Researcher: The target is a STAS domain-containing protein from Alteromonadaceae.

Target sequence: MSLFEINDKGNVIVHGQLDRDTLSKNFWETLSNGERSVLQQNKRCCVDLSDVERADSAGLAWLINAVRDAEQNGVSIVLNKMPEKLKKLAKISNADSFLPVE

Starting nanobody sequence: EVQLVESGGGLVQPGGSLTLSCAASGFTFSSALTAWYRQAPGKKRELVAGITFYGRTEYADSVKGRFTISRDNAKNSVYLQMNSLRAEDTAVYYCAALALVLGEGFSLKNYWGQGTLVTVSS

This is the structural model for those sequences.
């Protein structure tokens, strides 16, 4: 559970390596029922990416899956402080206009 | 085999309308991010409009108010309604999808159609 942290208010921060070497479960699958309930009550989840040091296309897929799964459960994800490396990756993959970035 | 097949291009007068269609197969369409791009001679390919599986749309400034993107997950299709066409809209229009590769955990791939030509001329 070291890839990301979620506090009792539903704010999320992603740490370190968002890549093939660290990913095993989708974001929504990792959450407890209590955490899911907080996010569903809020209807919005802010995901801070400022601490992401490495990312690849698997990491981008994980983020897209997170957005998809959250939307299916009534939660709108907002991605904050996206590092330049991840922005470049999203642009190369033609995903930059579709990601919910603030 | 992944396929994106565009149709609906052609010759149209300024101020006219066209509807482009893109039929998709070979990937899970309902979780794909889909878009229309265009490329005029001597210019870079540019995003025209995009639509996500959760309904968010984006438009290039040059087409806002004139073009509408939509999708039909039941028909695995994405559409571009083009109204009030101008000469500068002349380009090859490409359907594109960013989708998860079936059977590969966290793998994404961009898929492109072969394009359909739209010519706006008197």
């Amino acid at each position: 559970m070291s890839l990301f942290e979620i506090n009792d208010k539903g704010n999320v921060i992603v740490h370190g390596q968002l890549d093939r070497d660290t990913l095993s479960k989708n974001f929504w699958e990792t959450l407890s029922n209590g955490e899911r309930s907080v996010l569903q009550q809020n209807k919005r989840c802010c995901v801070d990416l400022s601490d992401v040091e490495r990312a690849d296309s698997a990491g981008l897929a994980w983020l897209i899956n997170a957005v998809r799964d959250a939307e299916q459960n009534g939660v709108s994800i907002v991605l904050n402080k996206m590092p330049e490396k991840l922005k470049k990756l999203a642009k190369i993959s033609n995903a930059d206009s579709f990601l919910p970035v603030e | 085999e992944v396929q994106l097949v565009e149709s609906g291009g052609g010759l149209v007068q300024p101020g006219g309308s066209l509807t482009l269609s893109c039929a998709a197969s070979g990937f899970t369409f309902s979780s794909a991010l889909t878009a229309w791009y265009r490329q005029a001679p001597g210019k870079k390919r540019e995003l025209v409009a995009g639509i996500t599986f959760y309904g968010r749309t984006e438009y290039a400034d040059s087409v806002k108010g004139r073009f509408t993107i939509s999708r039909d997950n039941a028909k695995n299709s994405v559409y571009l309604q083009m109204n009030s066409l101008r000469a500068e809209d002349t380009a090859v229009y490409y359907c594109a999808a960013l989708a998860l590769v079936l059977g590969e955990g966290f793998s994404l791939k961009n898929y492109w159609g072969q394009g359909t030509l739209v010519t706006v001329s008197s």

Modeller: All structures and binding changes here come from computational predictions, not measurements.

Researcher: With each chain numbered sequentially, the first variant combines F53Q and L108M. The binder's Phe53, in CDR2, lies against the target's Ile64 and Arg68, and its Leu108, in CDR3, against target Leu60, Ala61 and Ile64. What happens?

Modeller: It is a far poorer predicted binder than the starting design, which remains our reference. No reliable pose emerges. Both mutations may disturb the fit against this helical surface, but their effects cannot be separated.

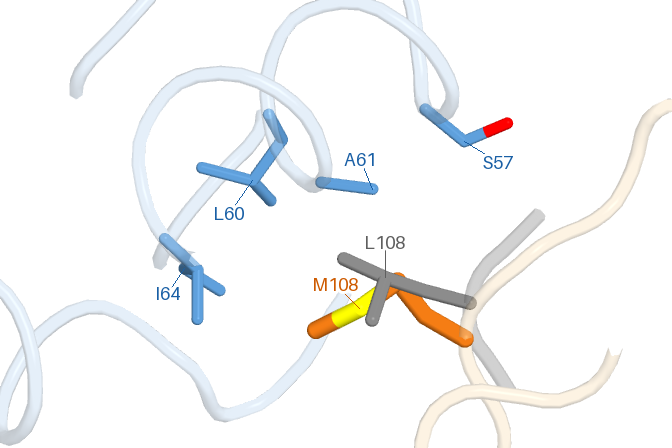
L108M beside target Ser57, Leu60, Ala61 and Ile64, with the old side chain gray, the new one orange and target residues blue. In every panel, a dashed line is a polar contact in that particular model; a bond that most other predictions lack is treated as absent in the text.

Researcher: What about L33W? Leu33, in CDR1, touches the target's Ile64 and Phe98.

Modeller: That is predicted to be neutral, so the reference stays. Tryptophan keeps those contacts and adds target Ala95 and Leu99, while binder Leu100 reaches target Arg68. There seems to be room for a larger hydrophobic group, but no reward for it.

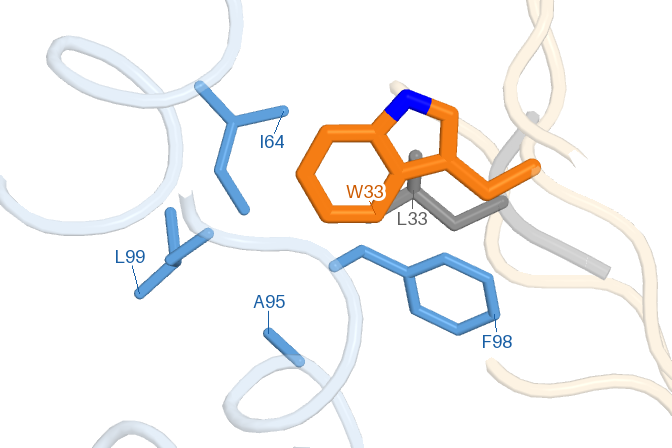
L33W with target Ile64, Ala95, Phe98 and Leu99.

Researcher: Next are G50E and Y54V, in CDR2. Gly50 grazes target Phe98, while Tyr54 rests on target Val67 and Glu71 and hydrogen-bonds to the Phe98 backbone.

Modeller: The pair is predicted to be strongly deleterious, and the binder cannot be placed with confidence. Valine lacks tyrosine's reach and hydroxyl, and glutamate may bring a charge against a nonpolar ring. Either could be responsible.

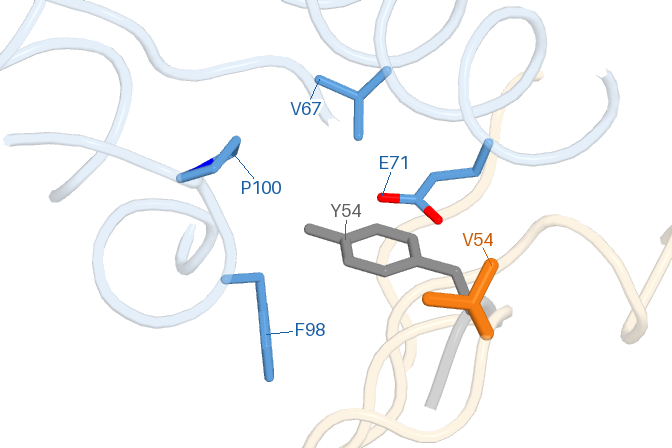
Y54V, laid onto the reference pose, with target Val67, Glu71, Phe98 and Pro100.

Researcher: And T34M with F106Y? The binder's Thr34 only brushes target Phe98. Its Phe106, in CDR3, sits among target Leu23, Asn26, Ala58, Ala61 and Trp62.

Modeller: This is a far better predicted binder, and both mutations enter the reference. Tyr106 keeps the ring's contacts and adds hydrogen bonds to the backbone and side chain of target Asn26, while Met34 remains marginal. A hydroxyl meeting the polar edge of a hydrophobic patch is the likelier explanation, though this variant does not isolate it.

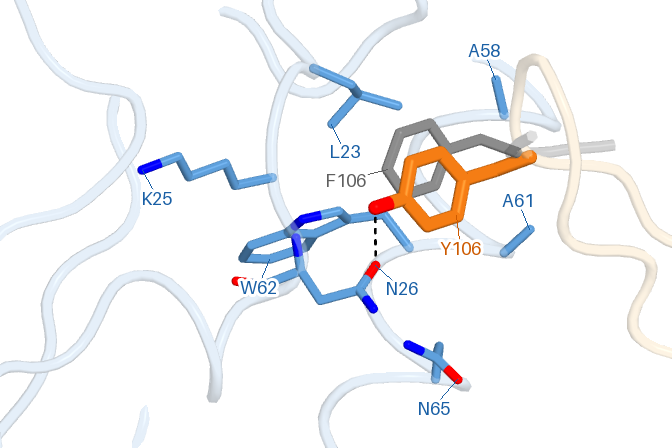
F106Y among target Leu23, Asn26, Ala58, Ala61 and Trp62.

Researcher: In that reference, Leu102 of CDR3 leans on target Asn65. How does L102D fare?

Modeller: It gives a much poorer predicted binder, so leucine stays. Aspartate makes no lasting contact. Binder Tyr54 and Arg56 gain hydrogen bonds to the target backbone, but binder Ser31 loses its bond to target Arg68. A short, charged side chain probably prefers water to the surface that leucine covers.

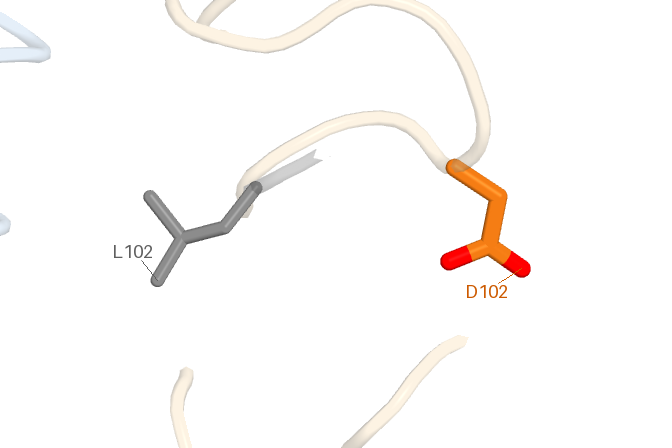
L102D, with the old binder laid onto the new pose and no target residue close enough to draw.

Researcher: Nearby, binder Leu100 contacts target Ala61, Ile64, Asn65 and Arg68. What does L100F do?

Modeller: It is predicted to be strongly deleterious, leaving no dependable pose. Phenylalanine is also hydrophobic, so shape is the likely problem: a rigid ring may not settle against this helix as leucine does.

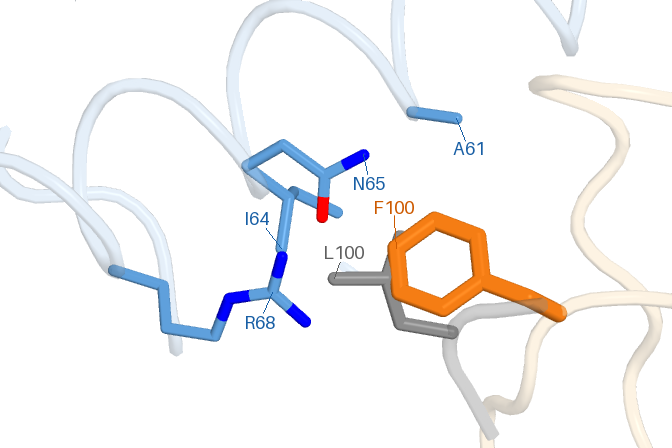
L100F with target Ala61, Ile64, Asn65 and Arg68.

Researcher: What about L33K? The binder's Leu33 now touches only target Phe98.

Modeller: The variant is a far poorer predicted binder. Lysine still meets Phe98, but the pose shifts. Binder Phe53 and Tyr54 find new contacts, while binder Thr52, Leu98 and Leu100 lose target Phe98, Ala95 and Ala61, respectively. Since tryptophan is tolerated, charge in a nonpolar setting seems a likelier cause than size.

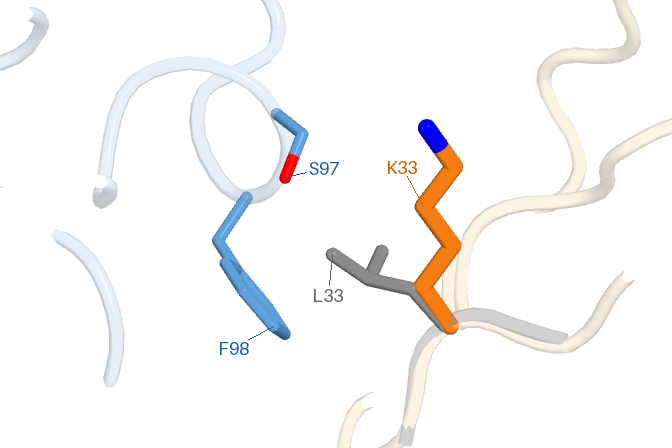
L33K beside target Ser97 and Phe98.

Researcher: Ser31, in CDR1, hydrogen-bonds to target Arg68. How does S31D compare?

Modeller: It is predicted to be beneficial and joins the reference. Aspartate forms a salt bridge with Arg68, although binder Thr52 eases away from target Phe98. Pairing opposite charges plausibly gives more than serine's neutral hydrogen bond.

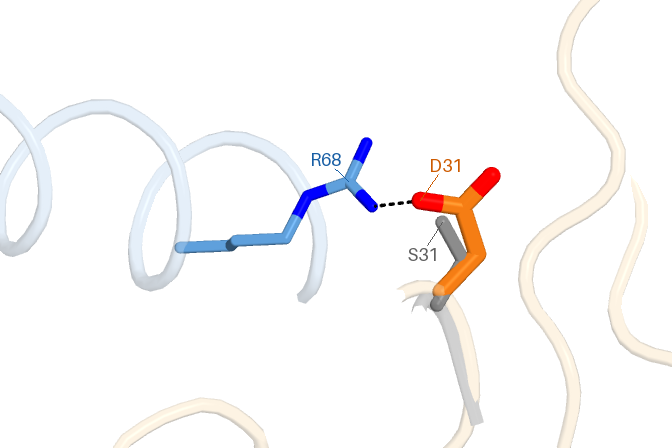
S31D with target Arg68.

Researcher: Now take D31N with L108E. The binder's Asp31 makes that salt bridge, and its Leu108 covers target Leu60, Ala61 and Ile64.

Modeller: Together they make a much poorer predicted binder, with no trustworthy pose. Asparagine removes the charge facing target Arg68, and glutamate brings one to a hydrophobic patch. Both could hurt, in unknown proportions.

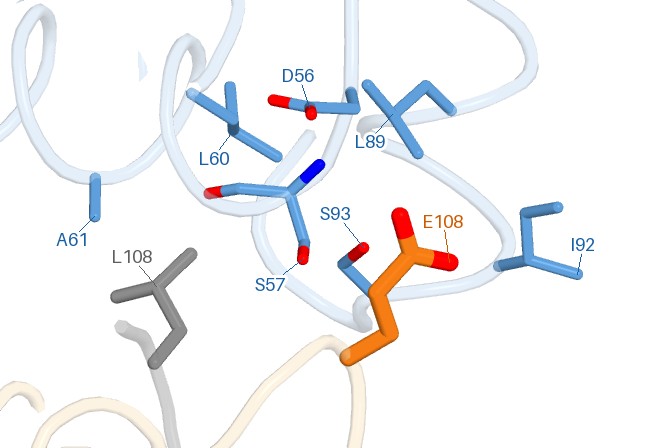
L108E, laid onto the reference pose, with target residues including Asp56, Leu60, Ala61, Leu89 and Ile92.

Researcher: What of E58V with A99H? Glu58, in CDR2, skims target Ser97, and Ala99, in CDR3, has no consistent target contact.

Modeller: The result is a better predicted binder, and both are carried forward. Val58 still only skims Ser97, and His99 finds no stable partner on the target. The contacts do not explain the gain.

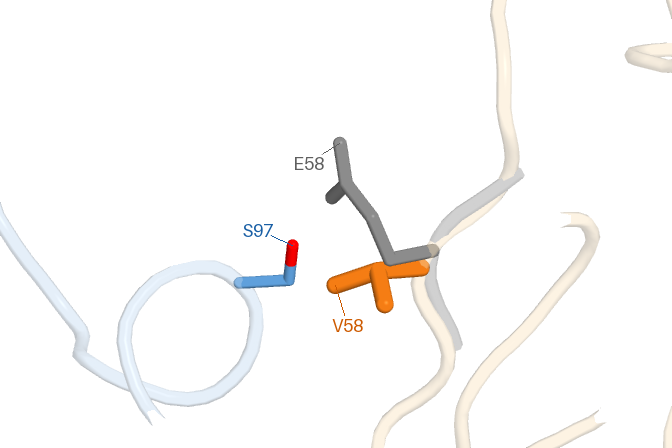
E58V beside target Ser97.

Researcher: Next come D31Q and T52W. The binder's Asp31 pairs with target Arg68, and its Thr52, in CDR2, lightly touches target Phe98.

Modeller: This combination is predicted to be deleterious. Trp52 lies against target Ile64, Val67 and Phe98 and hydrogen-bonds to the Phe98 backbone. However, Gln31 scarcely reaches Arg68, and binder Tyr54 loses target Glu71. The lost salt bridge may outweigh the added packing, or the bulky tryptophan may carry its own cost.

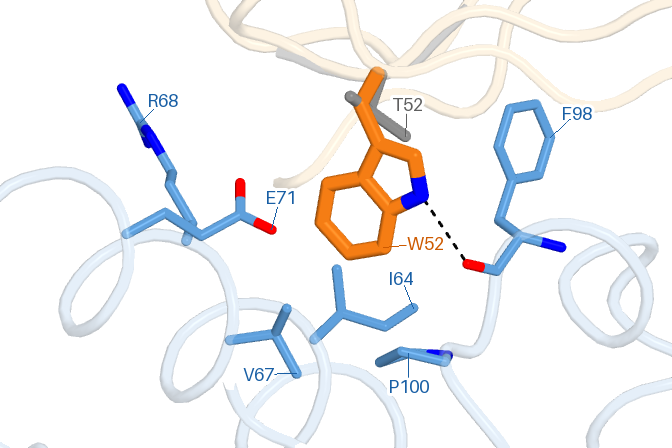
T52W with target Ile64, Val67, Arg68, Glu71 and Phe98.

Researcher: The binder's Leu98, in CDR3, rests on target Ala95. What happens with L98D?

Modeller: It is a far poorer predicted binder, for which no convincing pose is found. Aspartate probably removes useful nonpolar contact and is costly to bury beside alanine.

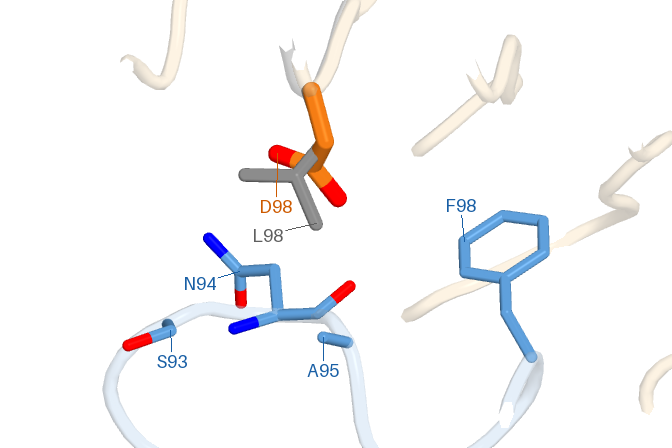
L98D with target Ser93, Asn94, Ala95 and Phe98.

Researcher: How about V58R with L100F? Binder Val58 grazes target Ser97, and binder Leu100 now contacts target Ala61 and Asn65.

Modeller: They are predicted to be strongly deleterious together. Arg58 settles against Ser97 and hydrogen-bonds to its backbone. Phe100 touches target Ile64, Asn65 and Arg68 but leaves Ala61. Given its effect alone, L100F is the main suspect, and the arginine's contribution is unclear.

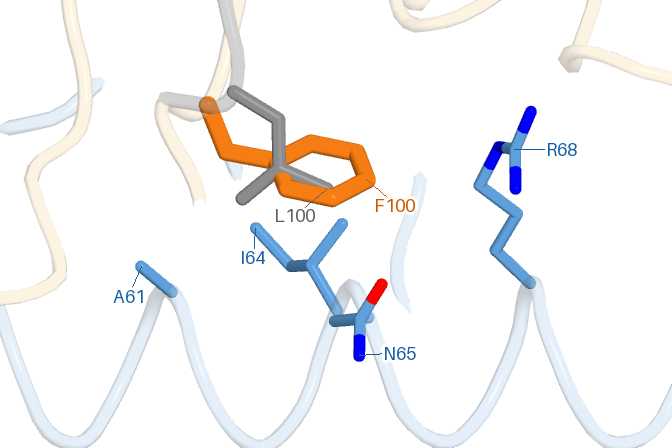
L100F beside target Ala61, Ile64, Asn65 and Arg68.

Researcher: And L33I with L100F? The binder's Leu33 meets target Phe98, and its Leu100 meets target Ala61 and Asn65.

Modeller: That too is a much poorer predicted binder. Ile33 keeps Phe98, while Phe100 contacts target Ala61 and Ile64 but loses Asn65. Binder Leu108 also loses Ala61, suggesting that the ring disturbs neighbouring packing.

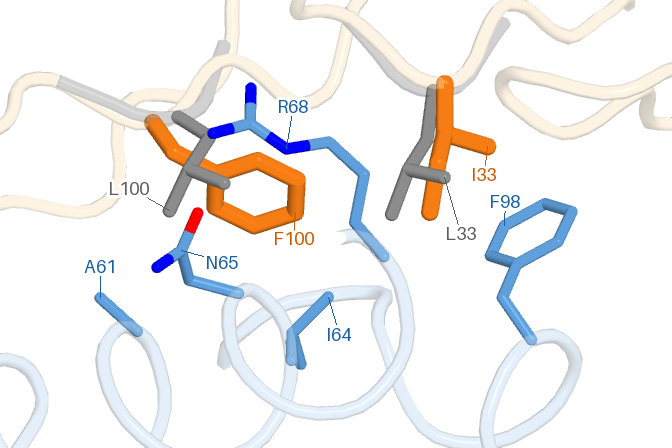
L100F and L33I with target Ala61, Ile64, Asn65, Arg68 and Phe98.

Researcher: Another variant combines L100Y and N110S, in CDR3. Leu100 lies on target Ala61 and Asn65, and Asn110 hydrogen-bonds to target Asn94 and the backbone of target Ser93.

Modeller: Its predicted effect is strongly deleterious. Tyr100 touches target Ile64 and Asn65 and hydrogen-bonds to Arg68, but binder positions 100, 106 and 108 all lose target Ala61. Ser110 hardly reaches Ser93 or Asn94. Crowding at the helix and lost hydrogen bonds at the loop could both contribute.

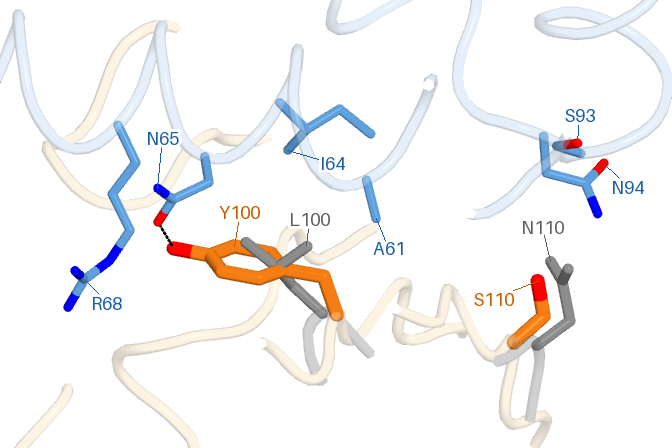
L100Y and N110S with target Ala61, Ile64, Asn65, Arg68, Ser93 and Asn94.

Researcher: What about L33F with Y106F? Binder Leu33 touches target Phe98. Binder Tyr106 sits among target Leu23, Ala58, Ala61 and Trp62 and both touches and hydrogen-bonds to Asn26.

Modeller: This is a far poorer predicted binder. Phe33 contacts target Ile64 and Phe98. Phe106 keeps the ring's contacts and adds target Asn65, but the hydrogen bonds disappear. Since position 33 tolerates tryptophan, the missing hydroxyl is the likelier cause, though L33F cannot be excluded.

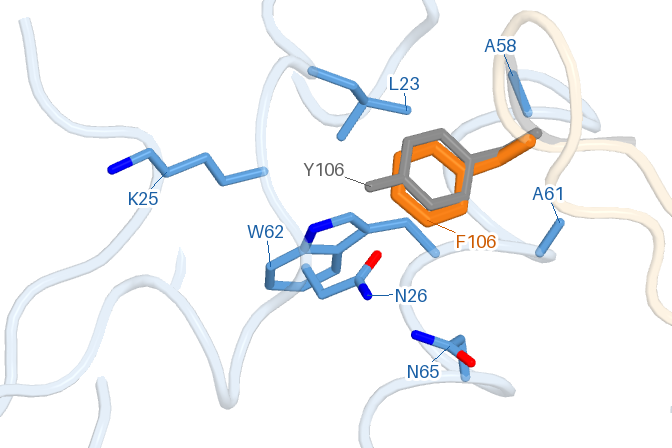
Y106F among target Leu23, Asn26, Ala58, Ala61, Trp62 and Asn65.

Researcher: Consider M34V with L100M. The binder's Met34 brushes target Phe98, and its Leu100 rests on target Ala61 and Asn65.

Modeller: The pair is predicted to be deleterious. Val34 stays marginal, while Met100 contacts target Ile64, Asn65 and Arg68 and gives up Ala61. Even a flexible side chain may fit less well than leucine, although the mutation at 34 could also matter.

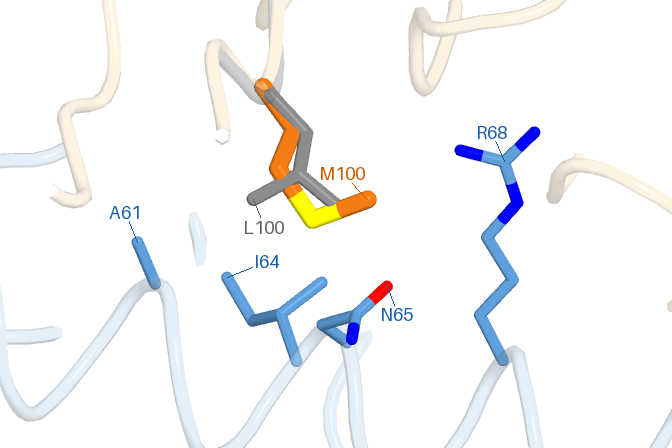
L100M with target Ala61, Ile64, Asn65 and Arg68.

Researcher: And L33I alone, replacing the leucine against target Phe98?

Modeller: It is predicted to be neutral, so the reference keeps leucine. Isoleucine holds the contact, and binder Leu47 and Val58 also reach Phe98. Similar hydrophobic side chains seem interchangeable here, which points to L100F as the trouble in their combined variant.

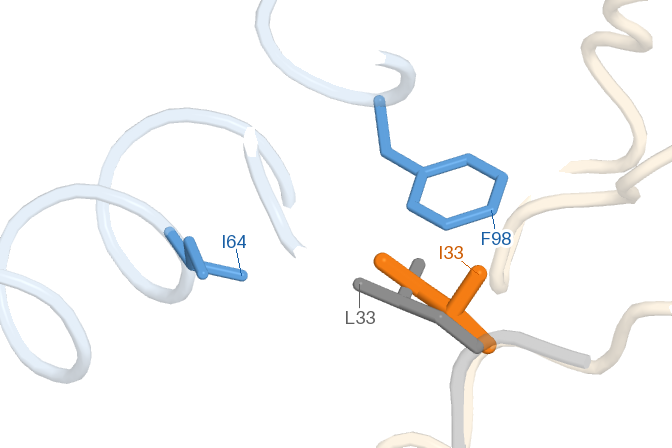
L33I beside target Ile64 and Phe98.

Researcher: Which design is best overall?

Modeller: The reference carrying S31D, T34M, E58V, A99H and F106Y. It is a far better predicted binder than the start, with a confidently modelled interface.

Final sequence: EVQLVESGGGLVQPGGSLTLSCAASGFTFSDALMAWYRQAPGKKRELVAGITFYGRTVYADSVKGRFTISRDNAKNSVYLQMNSLRAEDTAVYYCAALHLVLGEGYSLKNYWGQGTLVTVSS

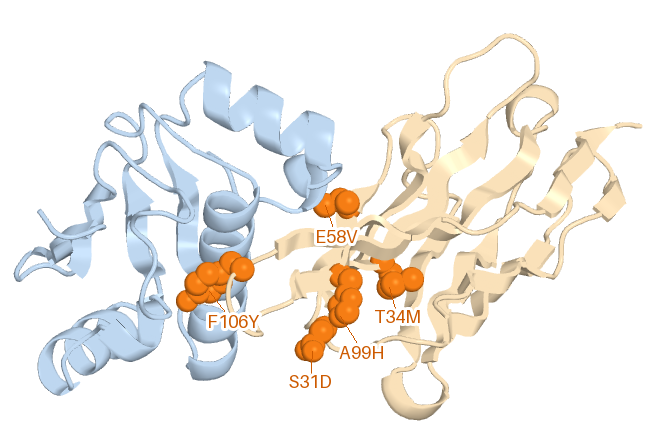
The final complex, with the target pale blue, the binder pale orange and side chains that differ from the start as orange spheres.

Researcher: What does this target want from a binder?

Modeller: The predictions favor well-fitted hydrophobic side chains with polar partners around them. In CDR3, that means leucines at 100, 102 and 108 along the target helix from Leu60 to Asn65, and another at 98 against target Ala95. They favor tyrosine at 106, probably for its hydrogen bonds to target Asn26, and aspartate at 31 opposite target Arg68. Position 33, against target Phe98, accepts leucine, isoleucine or tryptophan.

The best design also keeps its Phe53 and Tyr54 against target Ile64, Arg68 and Glu71, and its Asn110 bonded to target Ser93 and Asn94, though the evidence for these comes only from paired mutations. Its Val58 and His99 are favored together, for no evident reason.

The predictions argue against lysine at 33, aspartate at 98 or 102, aromatic rings at 100 and, less certainly, glutamate at 108. Extra contacts alone do not make a better predicted binder: shape and chemistry have to suit the surface they meet.